The target is the thioredoxin domain of human thioredoxin-related transmembrane protein 1. The site addressed here centers on a short helix and the loop that follows it, bordered by a beta strand and a patch of aromatic and aliphatic side chains. The binder is an antibody Fv, numbered sequentially along each chain. All structures and effects on binding described here are predicted by computation, and none has been measured.

Target sequence: RRSNVRVITDENWRELLEGDWMIEFYAPWCPACQNLQPEWESFAEWGEDLEVNIAKVDVTEQPGLSGRFIITALPTIYHCKDGEFRRYQGPRTKKDFINFISDKEW

Starting design: VH: QVQLVQSGAEVKKPGASVKVSCKASGYTFDDGTMNWMRQAPGQGLEWMGWIVPFAGFRTYADKFQGRVTFTLDTSISTAYMELSRLRSDDTAVYYCARELEILFPLGIFEMIWGQGTLVTVSS VL: DVVMTQSPLSLPVTLGQPASISCRSSQSLLSDDGINLLHWYLQKPGQSPQLLIYLASNRASGVPDRFSGSGSGTDFTLKISRVEAEDVGVYYCMQQLYEPYTFGQGTKLEIK

Here is the predicted structure of the unmutated complex.
Amino acid sequence: RRSNVRVITDENWRELLEGDWMIEFYAPWCPACQNLQPEWESFAEWGEDLEVNIAKVDVTEQPGLSGRFIITALPTIYHCKDGEFRRYQGPRTKKDFINFISDKEW
Amino acid sequence: QVQLVQSGAEVKKPGASVKVSCKASGYTFDDGTMNWMRQAPGQGLEWMGWIVPFAGFRTYADKFQGRVTFTLDTSISTAYMELSRLRSDDTAVYYCARELEILFPLGIFEMIWGQGTLVTVSS
Amino acid sequence: DVVMTQSPLSLPVTLGQPASISCRSSQSLLSDDGINLLHWYLQKPGQSPQLLIYLASNRASGVPDRFSGSGSGTDFTLKISRVEAEDVGVYYCMQQLYEPYTFGQGTKLEIK
């Protein structure tokens, strides 16, 4: 079975420097983050087929990342490719996440 | 004392490139996010994007995508903004601004701006 | 892009009198966490912008308590309870919920 969601921390963030990523910044107590969780896990099941790494960062446990990114609202979702970030500002559904990636893959 | 000192004014011809430097002091360079903004004469402010000195992560506003590059020299605590294929409407004062958000959910928010760099693009 | 609209664009004020500046956004700036991602800056003549108010209502360090911010969603207000000579400049609101970050057109405050 493929791993679903990669956990990014202050210790392994360098993984983001290569490849294609969709990254959620979240907190466990955040209601909107809790509502997103099933969609994010379901989206992650498509990661291999889309050639994108699906990740999350717990901002309450990662002060280095959360203190250095501008994380003023939760959840915050970025696409990252080779260190270049683009905020995802579309609907928070699996379908829309997949479409966002597919449209950029060309 | 937190301080951002930018390079001096530049005059460029259309089609050229400009690289503005922003030297940081008074804080740990890897902390926070470095934003770039510009202000055309007599106009309001326009955000160009940010770079995170900690990791080199960056974003560019769509308007500047393909023409702007943010880079760093961490050994001298300096951020750079390079804008290529200059046009006359790129004439503006360019600012770096260090942004620090201190701890979600109710973090203290700080933004310290450099003094600005006038770039004039004229034929 | 989120359009930020300030009113008035020019604000002559008698010294010692109150001033009020409105900022409206084309989209709500209230995050899912209930935080308004709206900031106010002052650009004094010949200077770079300085942060006055962050997250709609919090005064930045060193900002006098005669400055206050209020509002939520799409409508925000900056108030100065008693205008002083040093308050002259251009006031900008800025939203940070959506990229690109966008600014209002500015409100030029002058002593009349």

In the starting model, CDR-H2 covers target W13, L16, L17 and F69 and pairs with the backbone of target G83 and F85. CDR-H1 meets target R68, while CDR-H3 and CDR-L1 share the target loop from I70 to L74. CDR-L3 lies against target R87 and Q89. This design is the first running best.

The first candidate, heavy E99S, shortens a CDR-H3 glutamate that rests against target I70. The substitution is computed to be neutral and is not kept. Serine hardly reaches I70, but light Y101 now contacts that residue, which may make up for the loss.

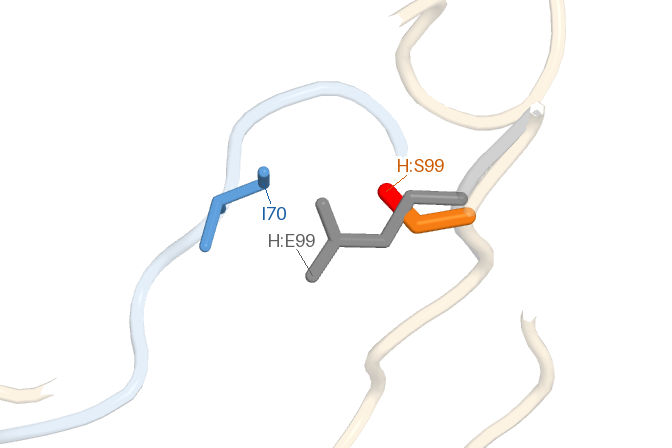
Heavy E99S beside target I70, with the old side chain in gray, the new one in orange and the target in blue. The close-ups each come from a single predicted structure, whose polar contacts are dashed; the description keeps to bonds found in a majority of the models.

Light Q96S alters a CDR-L3 glutamine that only grazes target I70, T72 and R87. It is computed to be unfavorable. The serine's backbone hydrogen-bonds to T72, but heavy R58 loses its bond to target D82 and heavy E99 leaves I70. The glutamine may help position its neighbors despite its slight direct contact.

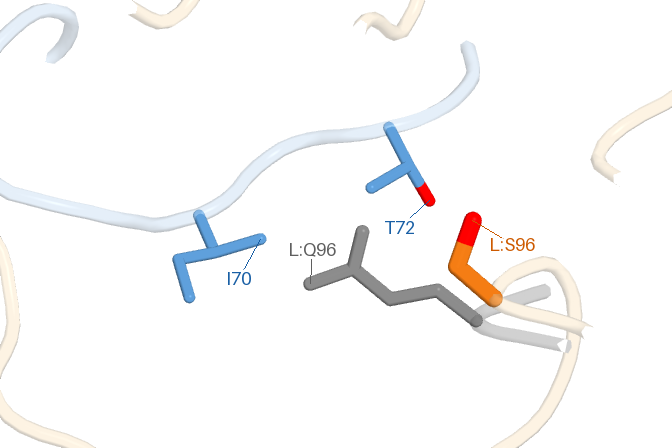
Light Q96S with target I70 and T72.

In CDR-L1, light I35N replaces an isoleucine in marginal contact with target T72. This candidate is computed to be favorable and becomes the running best. The asparagine has no lasting contact with the target, so the interface offers no clear explanation. A polar group may simply suit a position where a hydrophobic one has little to pack against.

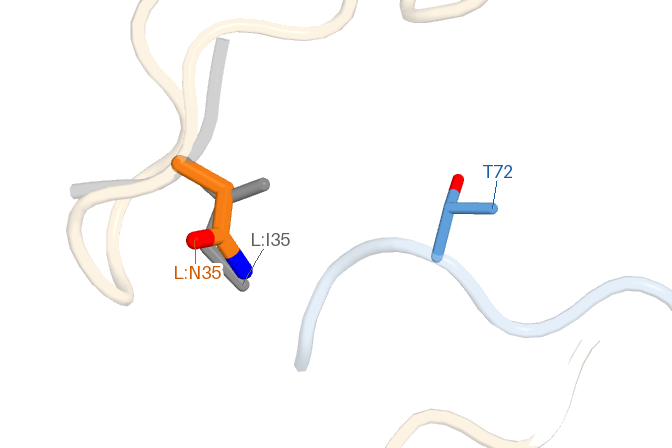
Light I35N with target T72.

Light D33N removes the charge from a CDR-L1 aspartate that lies against target A73 and L74 and hydrogen-bonds to the L74 backbone. The result is computed to be unfavorable. Asparagine retains a bond to L74 but gives up the packing. A carboxylate may be a better partner than a neutral amide for this stretch of backbone.

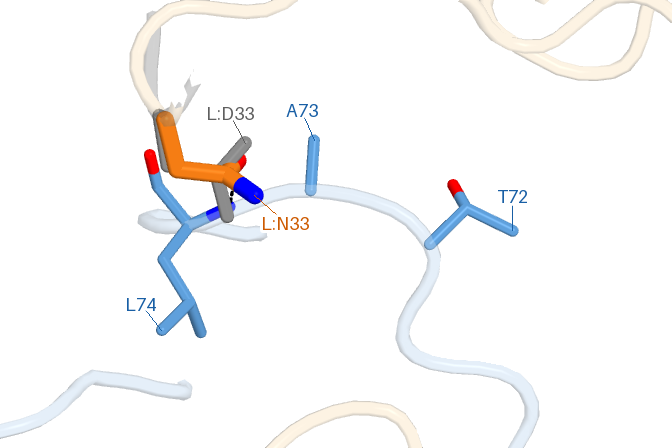
Light D33N near target T72, A73 and L74.

Heavy E99T puts a short, branched side chain in place of the glutamate touching target I70. Its effect is computed to be negligible, and the running best stands. Threonine still contacts I70, suggesting that the charge is dispensable here. Nearby, heavy T33 gains a bond to the I70 backbone, while heavy D31 loses its salt bridge with target R68.

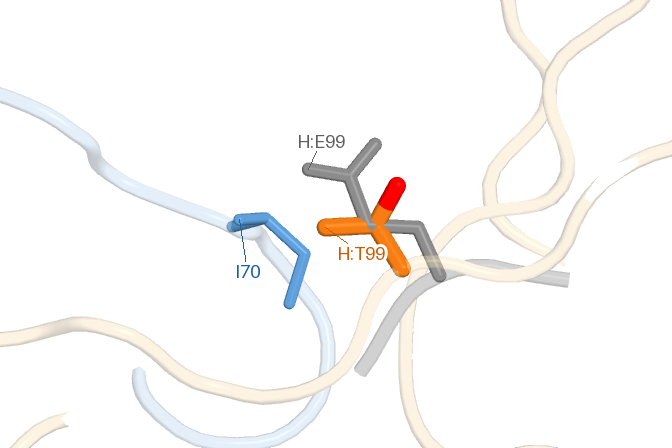
Heavy E99T with target I70.

The CDR-H1 substitution heavy T33A trims a threonine that hydrogen-bonds to the backbone of target R68 and leans on target I70. It is computed to be neutral, so threonine stays. Alanine loses the bond but preserves the I70 contact. The hydroxyl may contribute little, or a new bond from the heavy D30 backbone to R68 may compensate.

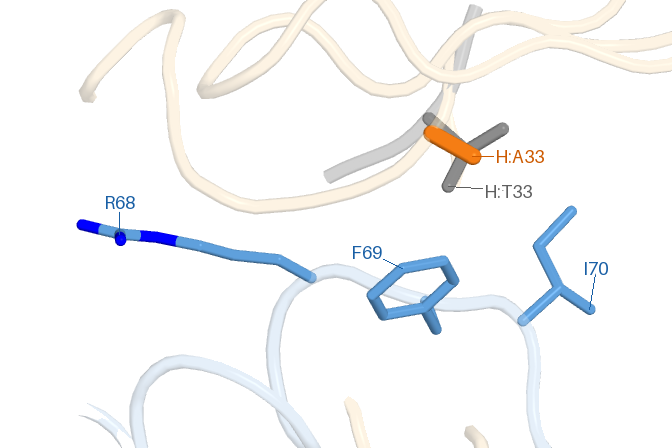
Heavy T33A beside target R68, F69 and I70.

Heavy T33G removes the same threonine side chain entirely from its place against target R68 and I70. This is computed to be strongly unfavorable. Glycine scarcely meets either residue, and the salt bridge from heavy D31 to R68 disappears. Since alanine is tolerated, the position probably needs at least a methyl group, either to contact I70 or to restrain the backbone.

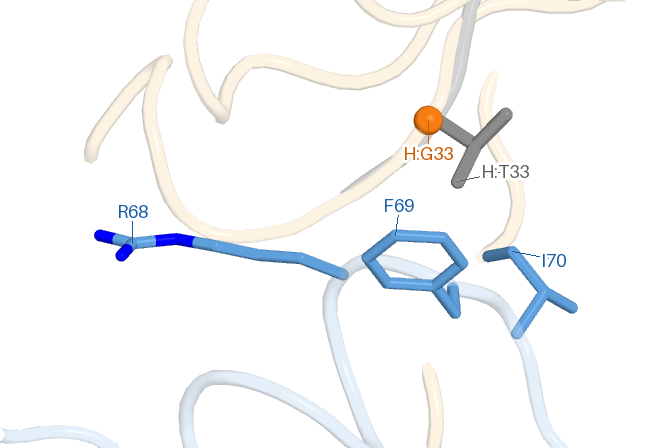
Heavy T33G beside target R68, F69 and I70.

Heavy A55Q enlarges a CDR-H2 alanine that sits against target W13. The candidate is computed to be unfavorable. Glutamine still touches W13, but neighboring heavy F54 loses target F69, and heavy D31 no longer pairs with target R68. The longer, polar side chain probably displaces the loop from a close fit on this hydrophobic surface.

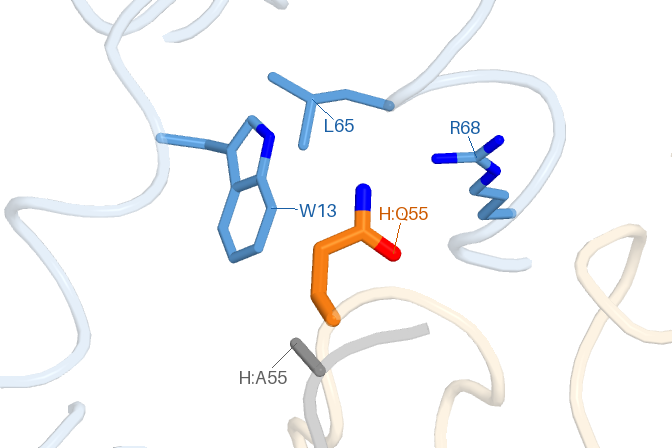
Heavy A55Q with target W13, L65 and R68.

In the same loop, heavy V52L lengthens a valine that just brushes target R68. Computed to be favorable, it joins light I35N in the running best. Leucine packs against both R68 and target F69. Its extra carbon and different branching plausibly fill space beside the aromatic ring and the aliphatic stem of the arginine.

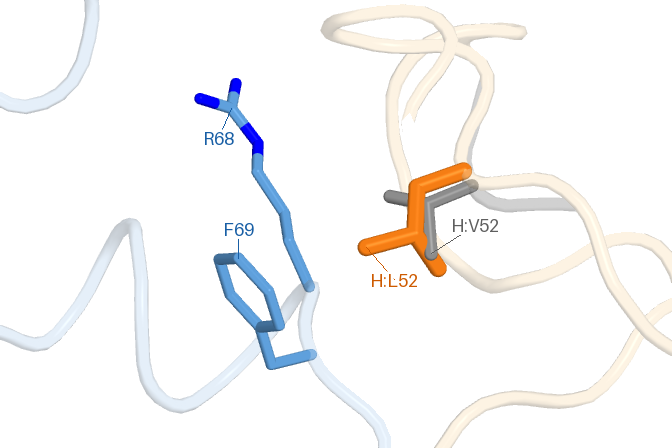
Heavy V52L with target R68 and F69.

Heavy F54W expands a ring nestled among target W13, L65, R68 and F69. The substitution is computed to be unfavorable. Tryptophan adds a hydrogen bond to the R68 backbone but loses L65, while heavy T33 and L52 both let go of R68. The indole seems to disturb more of the surrounding fit than its new bond repays.

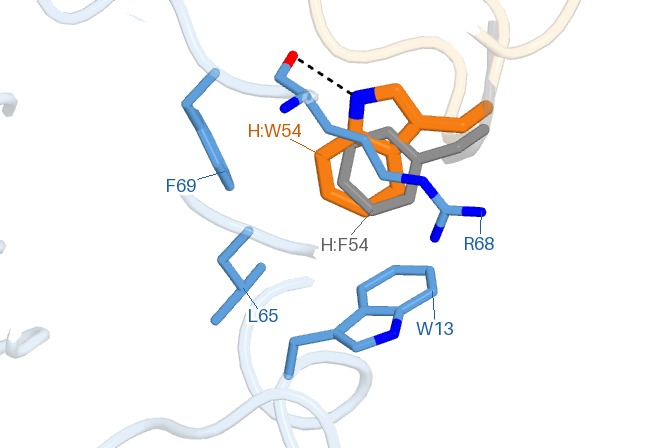
Heavy F54W among target W13, L65, R68 and F69.

Heavy F57I exchanges an aromatic side chain for a branched aliphatic one, where the phenylalanine contacts target W13, L16, L17, F69, G83 and F85. It is computed to be strongly unfavorable. No reliable binding geometry emerges, so the new contacts cannot be described. The broad, flat ring probably anchors CDR-H2 across a patch that isoleucine cannot span.

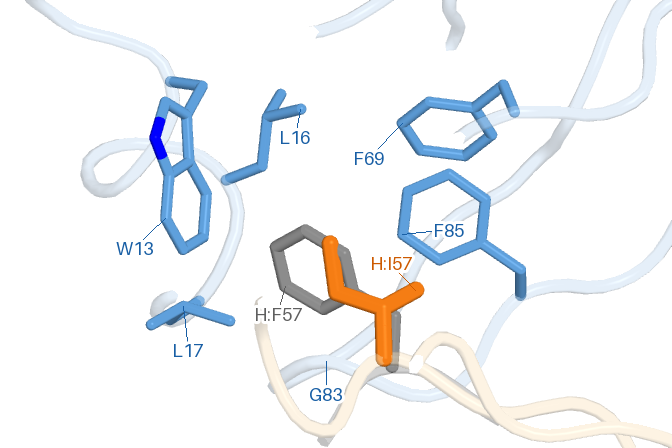
Heavy F57I with target W13, L16, L17, F69, G83 and F85.

In CDR-H3, heavy E101I replaces a glutamate that, in the running best, lies against target I70. The change is computed to be slightly favorable and is carried forward. Isoleucine keeps that contact, while heavy G32 gains a backbone hydrogen bond with target G67 and heavy L100 settles against the same glycine. The small gain may reflect a better match between nonpolar side chains, partly offset by lost light-chain packing on target A73 and L74.

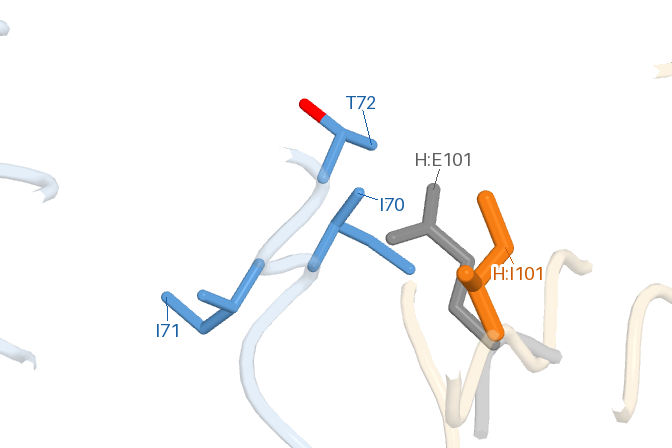
Heavy E101I near target I70, I71 and T72.

Light Q96L changes a glutamine that by now packs against target T72 and bonds to it through its own backbone. This candidate is computed to be unfavorable. Leucine leaves T72, and its backbone bonds to target R87 instead. With both serine and leucine disfavored, the position may depend on glutamine's combination of length and polarity.

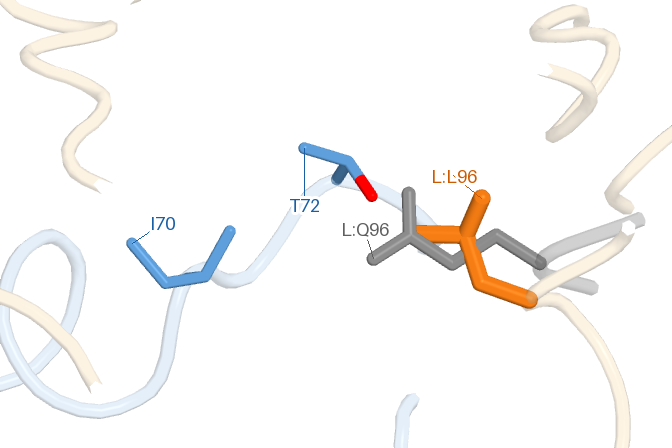
Light Q96L with target I70 and T72.

Heavy L100Q introduces an amide where a CDR-H3 leucine covers target G67. The effect is computed to be unfavorable. Glutamine only skims G67 and target I70, and heavy D30, D31 and T33 lose their polar links to target R68. Leucine's nonpolar surface probably lies more readily over the glycine and helps keep CDR-H1 seated.

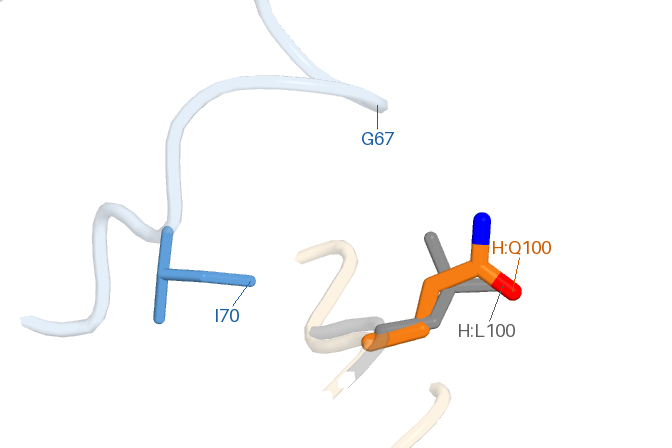
Heavy L100Q with target G67 and I70.

Heavy R58Y replaces a CDR-H2 arginine whose side chain hydrogen-bonds to the backbone of target D82 and G83, and whose main chain pairs with target G83 and F85. It is computed to be unfavorable. Tyrosine maintains the main-chain pairing and rests on target G83 and E84, but the side-chain bonds are gone. Ring packing apparently cannot replace a guanidinium group, which is well suited to backbone carbonyls in an acidic neighborhood.

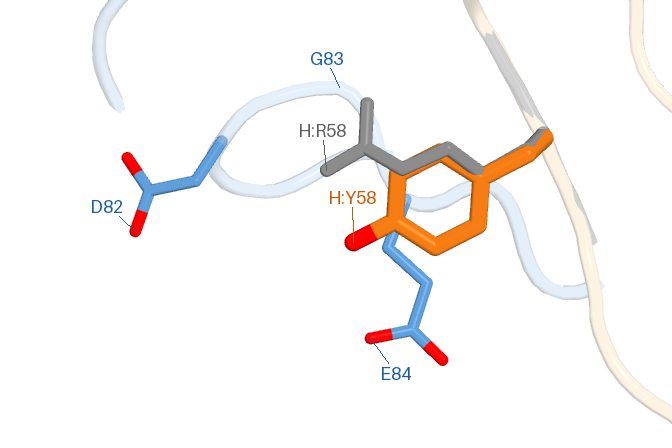
Heavy R58Y beside target D82, G83 and E84.

Light D33H places an imidazole where aspartate bonds to the backbone of target L74. The outcome is computed to be strongly unfavorable. Histidine bonds to the backbone of target T72 and L74 and packs against A73 and L74, so its own contacts do not explain the penalty. Heavy G32 and T33 do lose their bonds to the target. Taken with the asparagine result, this suggests a preference for a small, negatively charged residue.

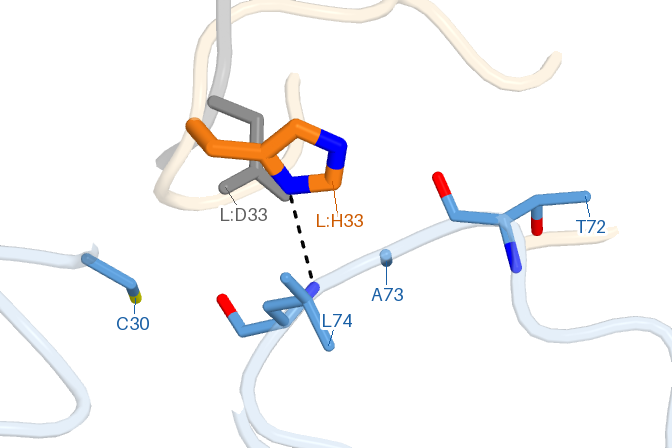
Light D33H with target C30, T72, A73 and L74.

Heavy L52V restores the original valine in place of the leucine contacting target R68 and F69. The reversal is computed to be strongly unfavorable. Valine still reaches both residues, but heavy F54 loses target L65, and the backbone bonds from heavy D30 and G32 to the target vanish. Leucine's value may therefore include supporting the fit of the residues around it.

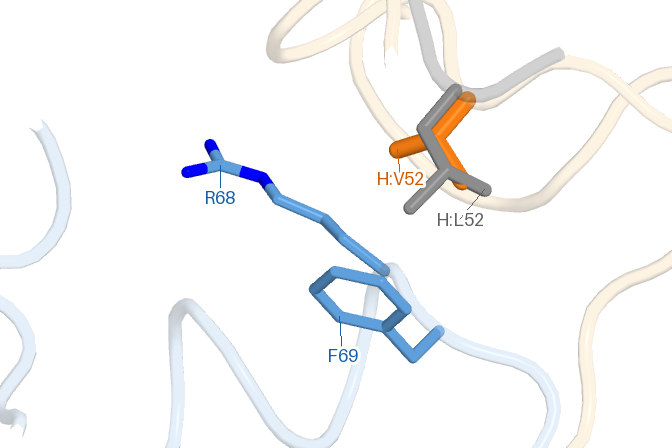
Heavy L52V with target R68 and F69.

Heavy I102S swaps a CDR-H3 isoleucine touching target G67 for a small polar residue. It is computed to make little difference and is not adopted. Serine makes no persistent target contact, and heavy G32 and L100 also part from G67. These contacts appear dispensable, which suggests that the penalty for heavy L100Q involves more than leaving G67.

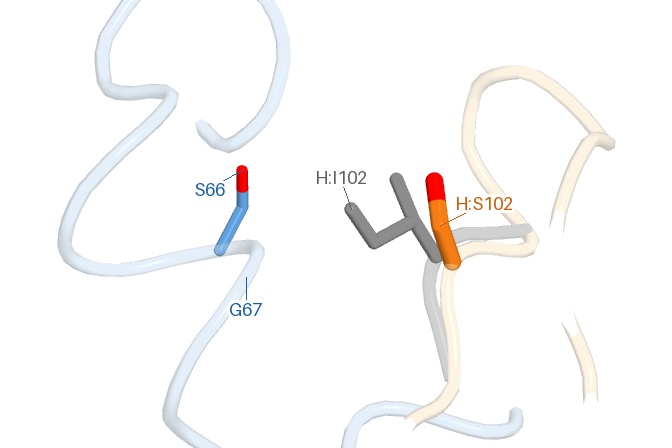
Heavy I102S near target S66 and G67.

Heavy E99W brings a large aromatic side chain to the place where glutamate meets target I70. This substitution is computed to be neutral, leaving the running best unchanged. Tryptophan also rests on I70, and new packing by heavy T33 and I102 may balance the loss of polar links from CDR-H1 to target R68. Together with serine and threonine, it points to a position that tolerates a wide range of sizes.

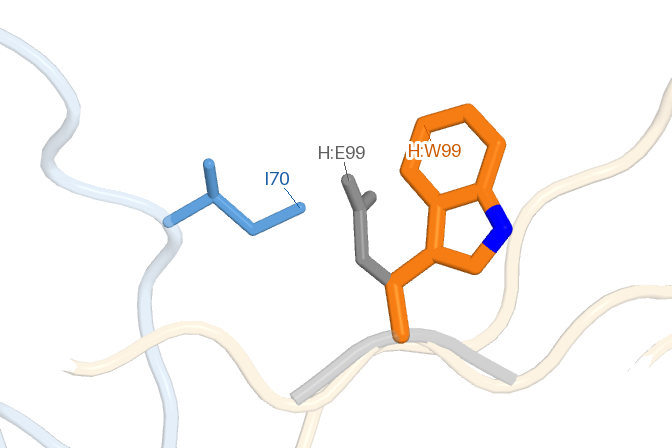
Heavy E99W with target I70.

The best design overall combines heavy V52L/E101I with light I35N. It is computed to be far more favorable than the starting design, and its interface is predicted with confidence.

Final design: VH: QVQLVQSGAEVKKPGASVKVSCKASGYTFDDGTMNWMRQAPGQGLEWMGWILPFAGFRTYADKFQGRVTFTLDTSISTAYMELSRLRSDDTAVYYCARELIILFPLGIFEMIWGQGTLVTVSS VL: DVVMTQSPLSLPVTLGQPASISCRSSQSLLSDDGNNLLHWYLQKPGQSPQLLIYLASNRASGVPDRFSGSGSGTDFTLKISRVEAEDVGVYYCMQQLYEPYTFGQGTKLEIK

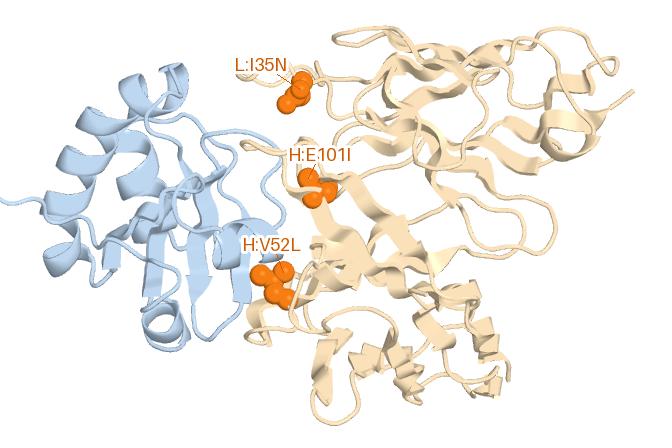
The whole final complex, with the target in pale blue, the binder in pale orange and the side chains that differ from the start as orange spheres.

Against this target, the predictions favor a closely fitted hydrophobic CDR-H2. Phenylalanine at heavy 57 spans the patch around target W13, F69 and F85, supported by leucine at heavy 52, phenylalanine at heavy 54 and a small alanine at heavy 55. They also favor specific polar partners for the target's backbone: arginine at heavy 58 for target D82 and G83, and aspartate at light 33 for target L74.

Along target G67 to T72, the modelled preferences are threonine or alanine at heavy 33, leucine at heavy 100, glutamine at light 96 and, slightly, isoleucine at heavy 101. Asparagine is preferred to isoleucine at light 35, although it makes no steady contact. Heavy 99 and 102 tolerate the substitutions tried without gaining from them.

The largest predicted penalties come from replacing the ring at heavy 57 with isoleucine, shortening heavy 52 to valine, or placing glycine at heavy 33 or histidine at light 33. Added bulk at heavy 54 or 55 is also disfavored. In these models, a new hydrogen bond or contact offers little when it comes at the expense of the surrounding fit.